User: The target is a methylated-DNA-[protein]-cysteine S-methyltransferase DNA binding domain-containing protein from Microbacteriaceae, possibly just one domain: MDEDFIEGVHAVVEGVPPGHVIAYSQVAALIGSRSARGVGRVMRYYGSALPWWRVVRSDGVVPAERAARAAAHYDAEGTPYTVTANGLRLGRAAFTD

The starting antibody Fv is: VH: QVQLQQSRAELARPGASVKMSCKASGYTFTDFAIQWVKQRPGQALEWIGYINPGRGESKNNQKFKDKATLTADKSSSTAYMQLSSLTSDDSAVYYCARMGLDKHYWGQGTTLTVSS VL: DIVLTQSPAILSVTPGDSVSLSCRASQSVLDLLHWYQQRSHESPRLLITYANKLASGIPSRFSGNGSGTDFTLNINSVETEDFGMYFCQQGLYHPKTFGGGTKLEIK

Predicted complex (target, then binder):
């Protein structure tokens, strides 16, 4: 994995303010990449110390296995979400532009 | 040291409004929501909602939609709750809280008494 | 709204006894269930997060277990400072809801 890519992902994600989320594709775009999958890989392997709950799919879905931990973070930061059959959903109001 | 300092006890008449405060210190005020909770004597705690000071947005329990208005003032690091159209059912202790993952911080409570 | 039913309503015990308090949710709240203690005229105090994780500064005689709909708070060897009210709270669904409480009192 390219070191500059990893550092770029960390910088973008750490810059997401509390109460907001960003899509994997938006992170990629901000560092000059088209690789949302590469962002996901960085988050999986290097992202445990990052505010991982602030990086979500562009459709706003957070899968069930992370739902309880993400919900706790969202409630602490005041990030709006709803519970769905398959996890959580964050609406467009939660996203940074 | 994180602290939430609530305003003093209130005595009000039915039909009036009251605005109580929750002053936060010891952390970055805009990074965390302030939750509000109602407790009538001998009854369960009720979640009223939260204010997100960074976004300036609130989320209310539907039960309190027309009763409680939640706001925040960034410059004073203070959250406010206004209760309107008071009735005796509004007599309670009201808490503000910052709820985290492994630590919660609670204000000392503000007692509201509504009497005719 | 998610209803949390706590039982028993009152537990009368002697210091040194071990007790279990129950909280049942009307539907699954996963493991996002918290336990609080509230002494007379005090603010609530967080004891347990995520059903089974001890909060900062809480003595190890407190423990929790359960997931989904059935949850238990355990107090091993009750001390005199432990008397008071105990509430469960679910944090998954809006509105957040609390149980009606269990009063732990001296026999």
């Amino acid at each position: 994995m390219d070191e500059d890519f990893i550092e770029g992902v960390h910088a973008v994600v750490e810059g997401v303010p509390p109460g907001h989320v960003i899509a994997y594709s938006q992170v990629a775009a901000l560092i000059g990449s088209r690789s949302a999958r590469g962002v996901g890989r960085v988050m999986r392997y290097y992202g445990s110390a990052l505010p991982w709950w602030r990086v979500v799919r562009s459709d706003g879905v957070v899968p069930a296995e992370r739902a309880a931990r993400a919900a706790a973070h969202y409630d602490a930061e005041g990030t709006p979400y709803t519970v769905t059959a398959n996890g959580l959903r964050l609406g467009r109001a939660a996203f940074t532009d | 040291q994180v602290q939430l300092q609530q305003s003093r006890a209130e005595l009000a008449r039915p039909g009036a409004s009251v605005k109580m405060s929750c002053k936060a210190s010891g952390y970055t005020f805009t990074d965390f929501a302030i939750q509000w909770v109602k407790q009538r004597p001998g009854q369960a705690l009720e979640w009223i909602g939260y204010i997100n000071p960074g976004r300036g947005e609130s989320k209310n329990n539907q039960k309190f939609k027309d009763k409680a208005t939640l706001t925040a003032d960034k410059s004073s690091s203070t959250a406010y709750m206004q209760l309107s159209s008071l009735t005796s059912d509004d007599s309670a202790v009201y808490y503000c809280a910052r709820m985290g993952l492994d630590k919660h911080y609670w204000g000392q409570g503000t007692t509201l008494t509504v009497s005719s | 709204d998610i209803v949390l039913t706590q039982s028993p309503a009152i537990l009368s015990v002697t210091p040194g006894d071990s007790v279990s308090l129950s909280c049942r949710a009307s539907q699954s709240v996963l493991d996002l269930l918290h336990w609080y203690q509230q002494r007379s005229h005090e603010s609530p105090r967080l004891l347990i997060t995520y059903a089974n994780k001890l909060a900062s500064g809480i003595p190890s005689r407190f423990s929790g277990n359960g997931s989904g709909t059935d949850f238990t708070l355990n107090i091993n060897s009750v001390e005199t400072e432990d008397f008071g009210m105990y509430f469960c709270q679910q944090g998954l669904y809006h509105p957040k809801t609390f149980g009606g409480g269990t009063k732990l009192e001296i026999k």

Where do they meet?

Expert: Mainly along the target's alanine-rich helical stretch from Ala68 to Glu77, the following loop through Val83, and another loop at Pro18 to His20. All structures and outcomes here are computed predictions, not measurements. H: and L: mark the antibody's heavy and light chains, each numbered sequentially; unprefixed residues are the target's. Each step is compared with the incumbent, the best design so far.

User: What does L:Leu32Val do in CDR-L1?

Expert: It is predicted to be severely damaging. Leucine rests against Ala68, whereas valine yields no reliable model of the complex. The shorter side chain may fit this helix face poorly.

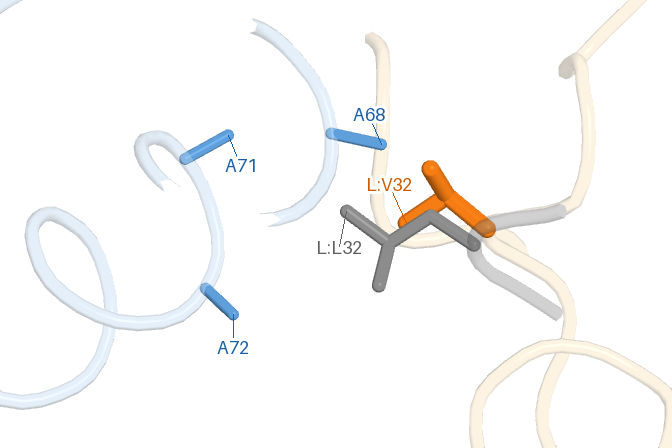
L:Leu32Val beside Ala68, Ala71 and Ala72, with the old side chain gray, the new one orange and target residues blue. Dashes in these pictures mark polar contacts in a single prediction; the description keeps to bonds found in a majority of the models.

User: And L:Tyr50His in CDR-L2?

Expert: This is predicted to be tolerated, with little change, so the incumbent stays. Tyrosine lies against Arg69 and Ala72; histidine instead contacts Ala68 and hydrogen-bonds to its backbone. H:Phe32 and H:Leu101 also pick up Ala76. One flat, polar ring can apparently replace another.

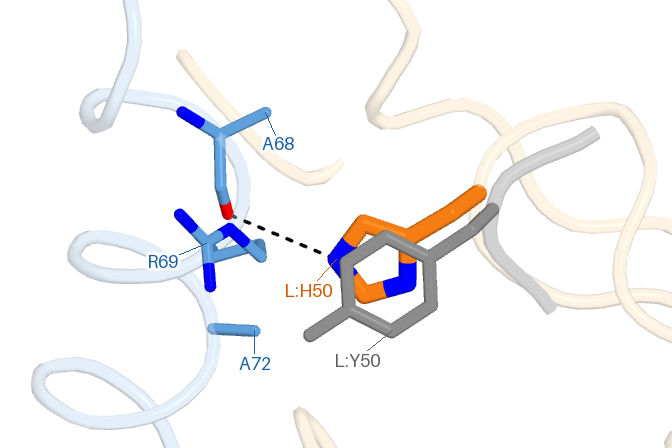
L:Tyr50His with Ala68, Arg69 and Ala72.

User: How about H:Phe32Ile in CDR-H1?

Expert: It is expected to hurt. Both side chains only graze Ala76, so the contacts don't explain the loss.

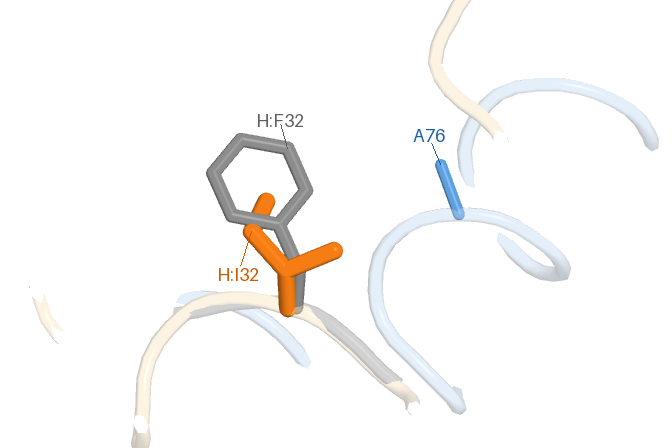
H:Phe32Ile near Ala76.

User: What happens with L:Gly91Ile in CDR-L3?

Expert: Binding is predicted to diminish sharply. Glycine sits at the fringe of Asp75 and Tyr81, and with isoleucine the model finds no convincing arrangement. There may be no room for a side chain.

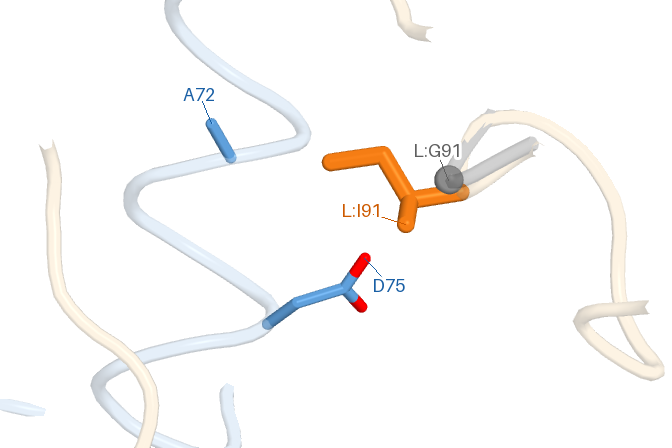
L:Gly91Ile laid onto the earlier design's pose, with Ala72 and Asp75.

User: And L:Tyr93Gly in the same loop?

Expert: The edit is predicted to be damaging. Tyrosine covers Val83, while glycine makes no lasting contact. The hydrogen bonds from L:Leu92 to Tyr81 and from L:His94 to Asp75 also go, as does L:Tyr50's contact with Arg69. The ring probably steadies the surrounding interface.

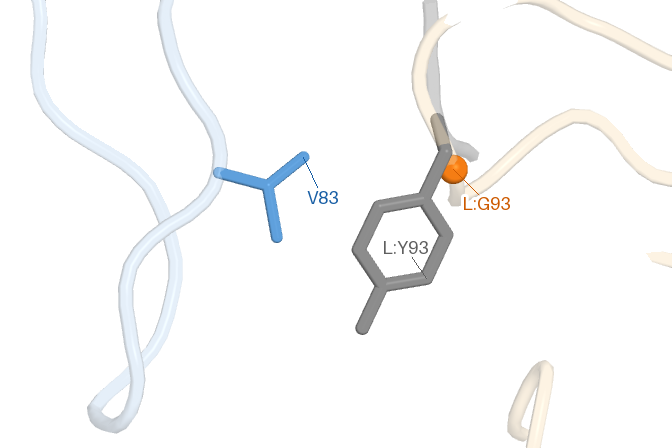
L:Tyr93Gly beside Val83.

User: What about H:Phe32Leu?

Expert: Leucine is predicted to be tolerated, without a gain, so phenylalanine stays. It settles against Ala76, which phenylalanine only brushes, and Glu77; H:Leu101 reaches Ala76 too. Isoleucine's poorer showing may reflect its branching next to the backbone, which the other two lack.

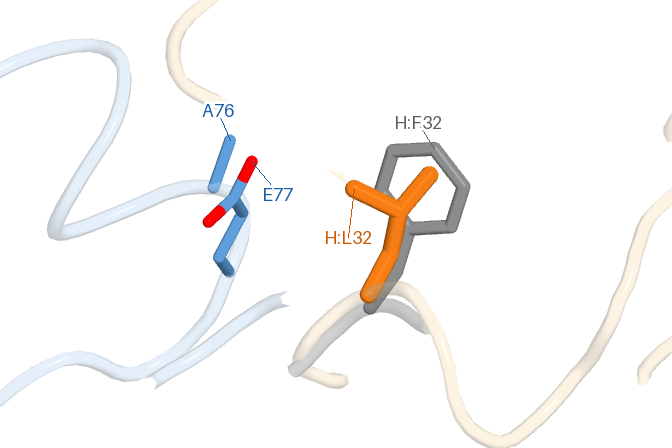
H:Phe32Leu with Ala76 and Glu77.

User: How does H:Arg55Lys fare in CDR-H2?

Expert: It is predicted to boost binding, and becomes the incumbent. Arginine hydrogen-bonds to His20 and the backbones of Gly19 and Ala93. Lysine keeps the Ala93 bond and still leans on His20, but gives up the other bonds. The contacts alone don't explain the gain, though the slimmer tip may fit more easily.

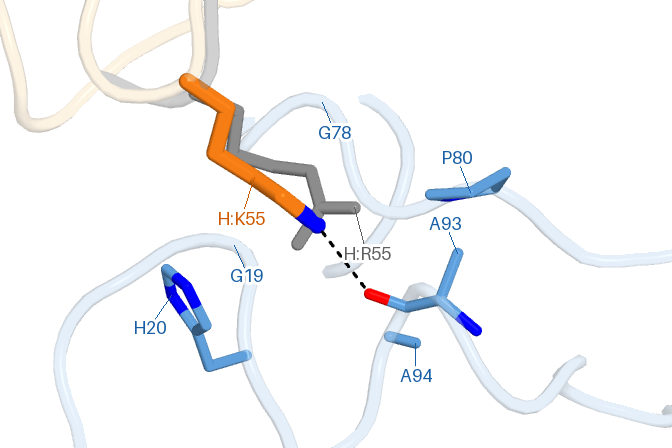
H:Arg55Lys among Gly19, His20, Pro80 and Ala93.

User: What does L:Gly91Pro do?

Expert: It is expected to hurt badly. In the current incumbent, glycine's backbone hydrogen-bonds to Tyr81; proline leaves no dependable bound structure. Its ring adds bulk and restricts the backbone, and either could disrupt the loop.

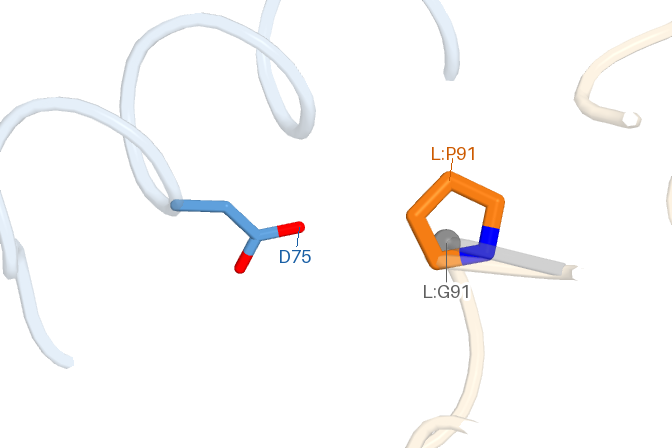
L:Gly91Pro near Asp75.

User: And H:Leu101Pro in CDR-H3?

Expert: This edit is predicted to be advantageous and is carried forward. Leucine touches Ala72 and His73, proline only His73, and L:Gly91 loses its bond to Tyr81. Those losses don't account for an improvement; proline may stiffen the loop in a suitable shape.

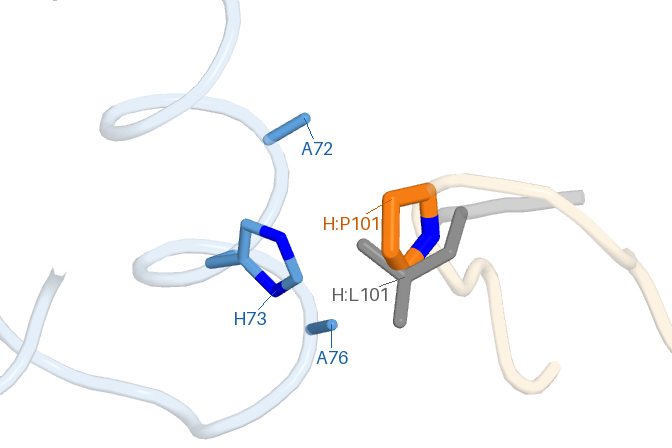
H:Leu101Pro with Ala72, His73 and Ala76.

User: What about L:Gly91Val?

Expert: A steep drop in binding is predicted. Glycine now only skims Asp75 and Tyr81, yet valine gives no trustworthy complex. Together with isoleucine and proline, this suggests the loop needs glycine's small size or backbone freedom.

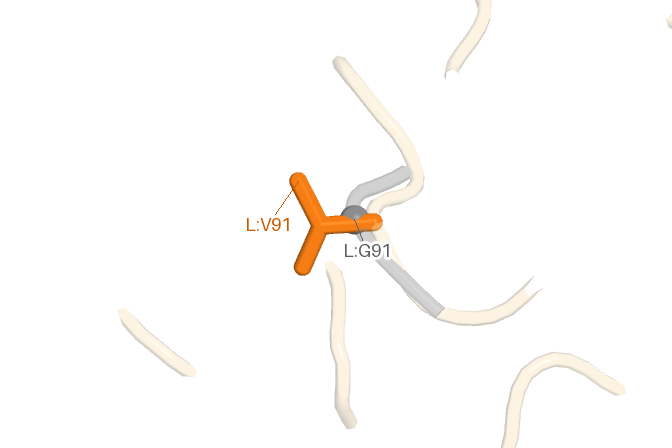
L:Gly91Val laid onto the earlier design's pose, with no target residue close enough to draw.

User: How does L:Tyr50Leu fare?

Expert: It is predicted to diminish binding. Leucine keeps Arg69 but trades Ala72 for Ala68. L:Gly91 and L:Lys96 gain hydrogen bonds to Tyr81, yet L:Asp31 loses its salt bridge with Arg69, L:Leu30 leaves Ala68, and L:His94 loses its bond to Asp75. Since histidine is tolerated, a flat ring with a polar group seems to suit this spot better than a purely aliphatic chain.

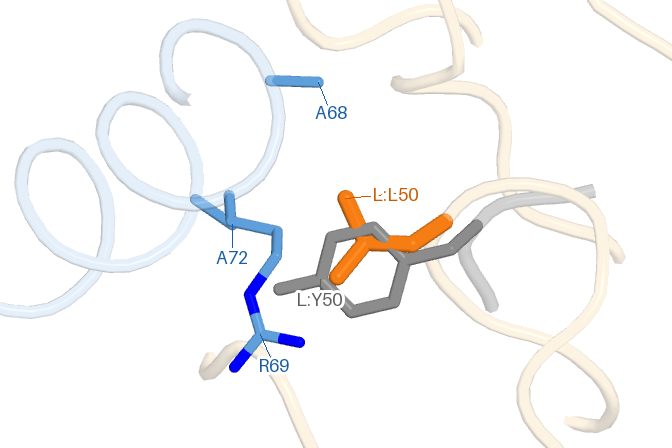
L:Tyr50Leu with Ala68, Arg69 and Ala72.

User: And the heavy chain's H:Tyr50Pro, in CDR-H2?

Expert: That is predicted to be highly damaging. Tyrosine lies over Gly78, where the absence of a side chain lets a ring approach closely; proline holds no stable contact. L:Lys96 gains a bond to Tyr81 but stops pressing on Asp75, and L:His94 loses both Asp75 and Tyr81. Proline may distort the local backbone as well as leaving a gap.

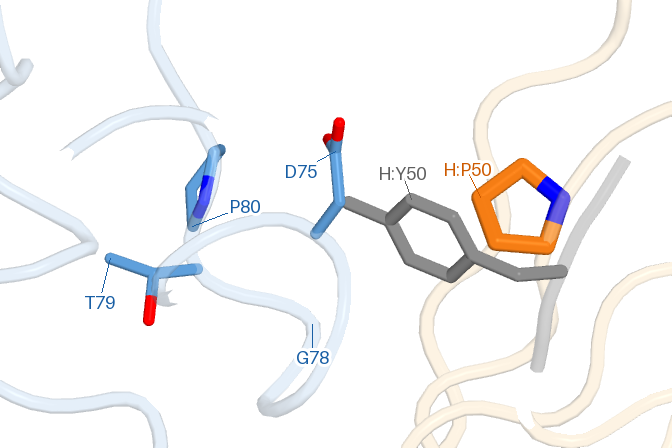
H:Tyr50Pro with Asp75, Gly78, Thr79 and Pro80.

User: What happens with H:Lys55Asp?

Expert: Aspartate is expected to hurt. It hardly reaches His20 and drops lysine's bond to the Ala93 backbone, while H:Asn52 stops resting on Gly78. Short and negative, it cannot donate a hydrogen bond as lysine and arginine do, which probably matters here.

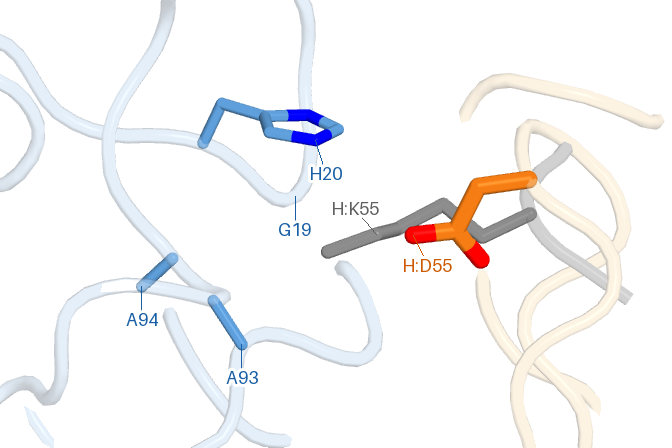
H:Lys55Asp with Gly19, His20, Ala93 and Ala94.

User: How about L:Leu32Tyr?

Expert: It is predicted to diminish binding greatly. Leucine sits on Ala68 and Ala72 in this incumbent. Tyrosine leaves Ala68, spreads over Ala71, Ala72 and Asp75, and hydrogen-bonds to Asp75. L:Gly91 regains its Tyr81 bond, while H:Asn52 slips off Gly78. The added contacts don't explain so large a loss, but with valine also faring poorly, the site appears to favor leucine's size and shape.

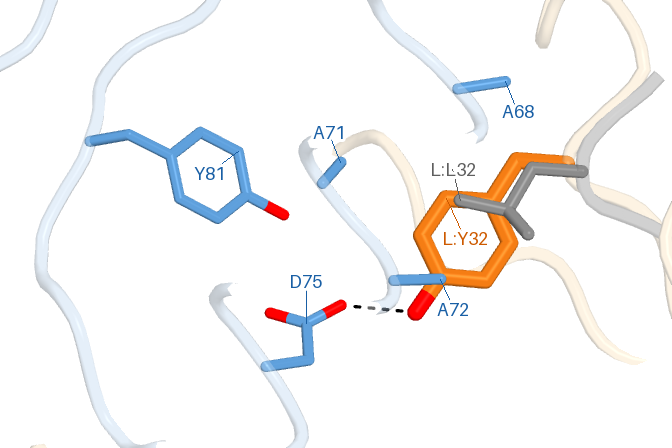
L:Leu32Tyr with Ala68, Ala71, Ala72, Asp75 and Tyr81.

User: And L:His94Tyr in CDR-L3?

Expert: It is expected to help, and joins the incumbent. Like histidine, tyrosine hydrogen-bonds to Asp75 and lies against Tyr81. L:Lys96 and the L:Gly91 backbone now bond to Tyr81 too, although L:Lys96 packs less closely on Asp75. The larger ring may seat the loop better. Those Tyr81 bonds also appear with L:Tyr50Leu, so they are unlikely to be the whole explanation.

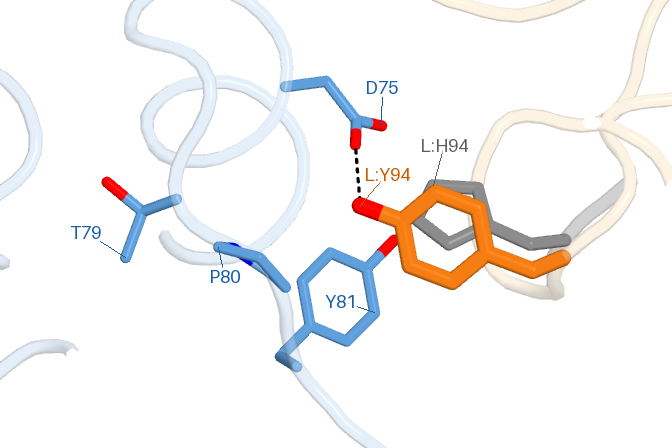
L:His94Tyr with Asp75, Thr79, Pro80 and Tyr81.

User: Which design comes out best overall?

Expert: The one combining H:Arg55Lys, H:Leu101Pro and L:His94Tyr. It is predicted to bind far better than the start, with a confidently modelled interface.

Its sequence is: VH: QVQLQQSRAELARPGASVKMSCKASGYTFTDFAIQWVKQRPGQALEWIGYINPGKGESKNNQKFKDKATLTADKSSSTAYMQLSSLTSDDSAVYYCARMGPDKHYWGQGTTLTVSS VL: DIVLTQSPAILSVTPGDSVSLSCRASQSVLDLLHWYQQRSHESPRLLITYANKLASGIPSRFSGNGSGTDFTLNINSVETEDFGMYFCQQGLYYPKTFGGGTKLEIK

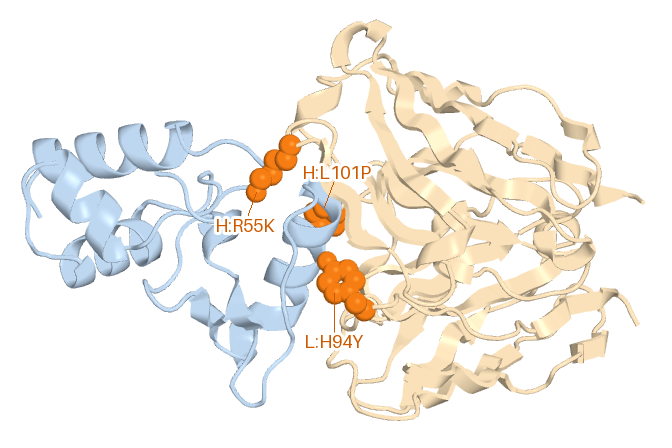
The final complex, with the target pale blue, the binder pale orange and side chains that differ from the start as orange spheres.

User: So what does this target want from a binder?

Expert: The predictions favor a polar network around Asp75 and Tyr81. L:Tyr94 and L:Lys96 engage both, the lysine through a salt bridge to Asp75. H:Gln35 bonds to the Asp75 backbone, and the backbones of L:Gly91 and L:Leu92 bond to Tyr81. H:Ala33 and H:Asn52 hold the target's backbone from Ala76 to Gly78, although edits at those two positions are untested.

Around that network, they favor leucine at L:32 against the helix alanines, a polar aromatic ring at L:50 by Arg69, and tyrosines at L:93 over Val83 and H:50 over Gly78. Proline suits H:101 beside His73, and a long, positive side chain, preferably lysine, suits H:55 by His20 and Ala93. H:32 accepts phenylalanine or leucine.

They argue most strongly against replacing L:Gly91, putting valine or tyrosine at L:32, or placing proline at H:50. Isoleucine at H:32, aspartate at H:55, leucine at L:50 and glycine at L:93 are also disfavored. Extra contacts alone are a poor guide to predicted binding.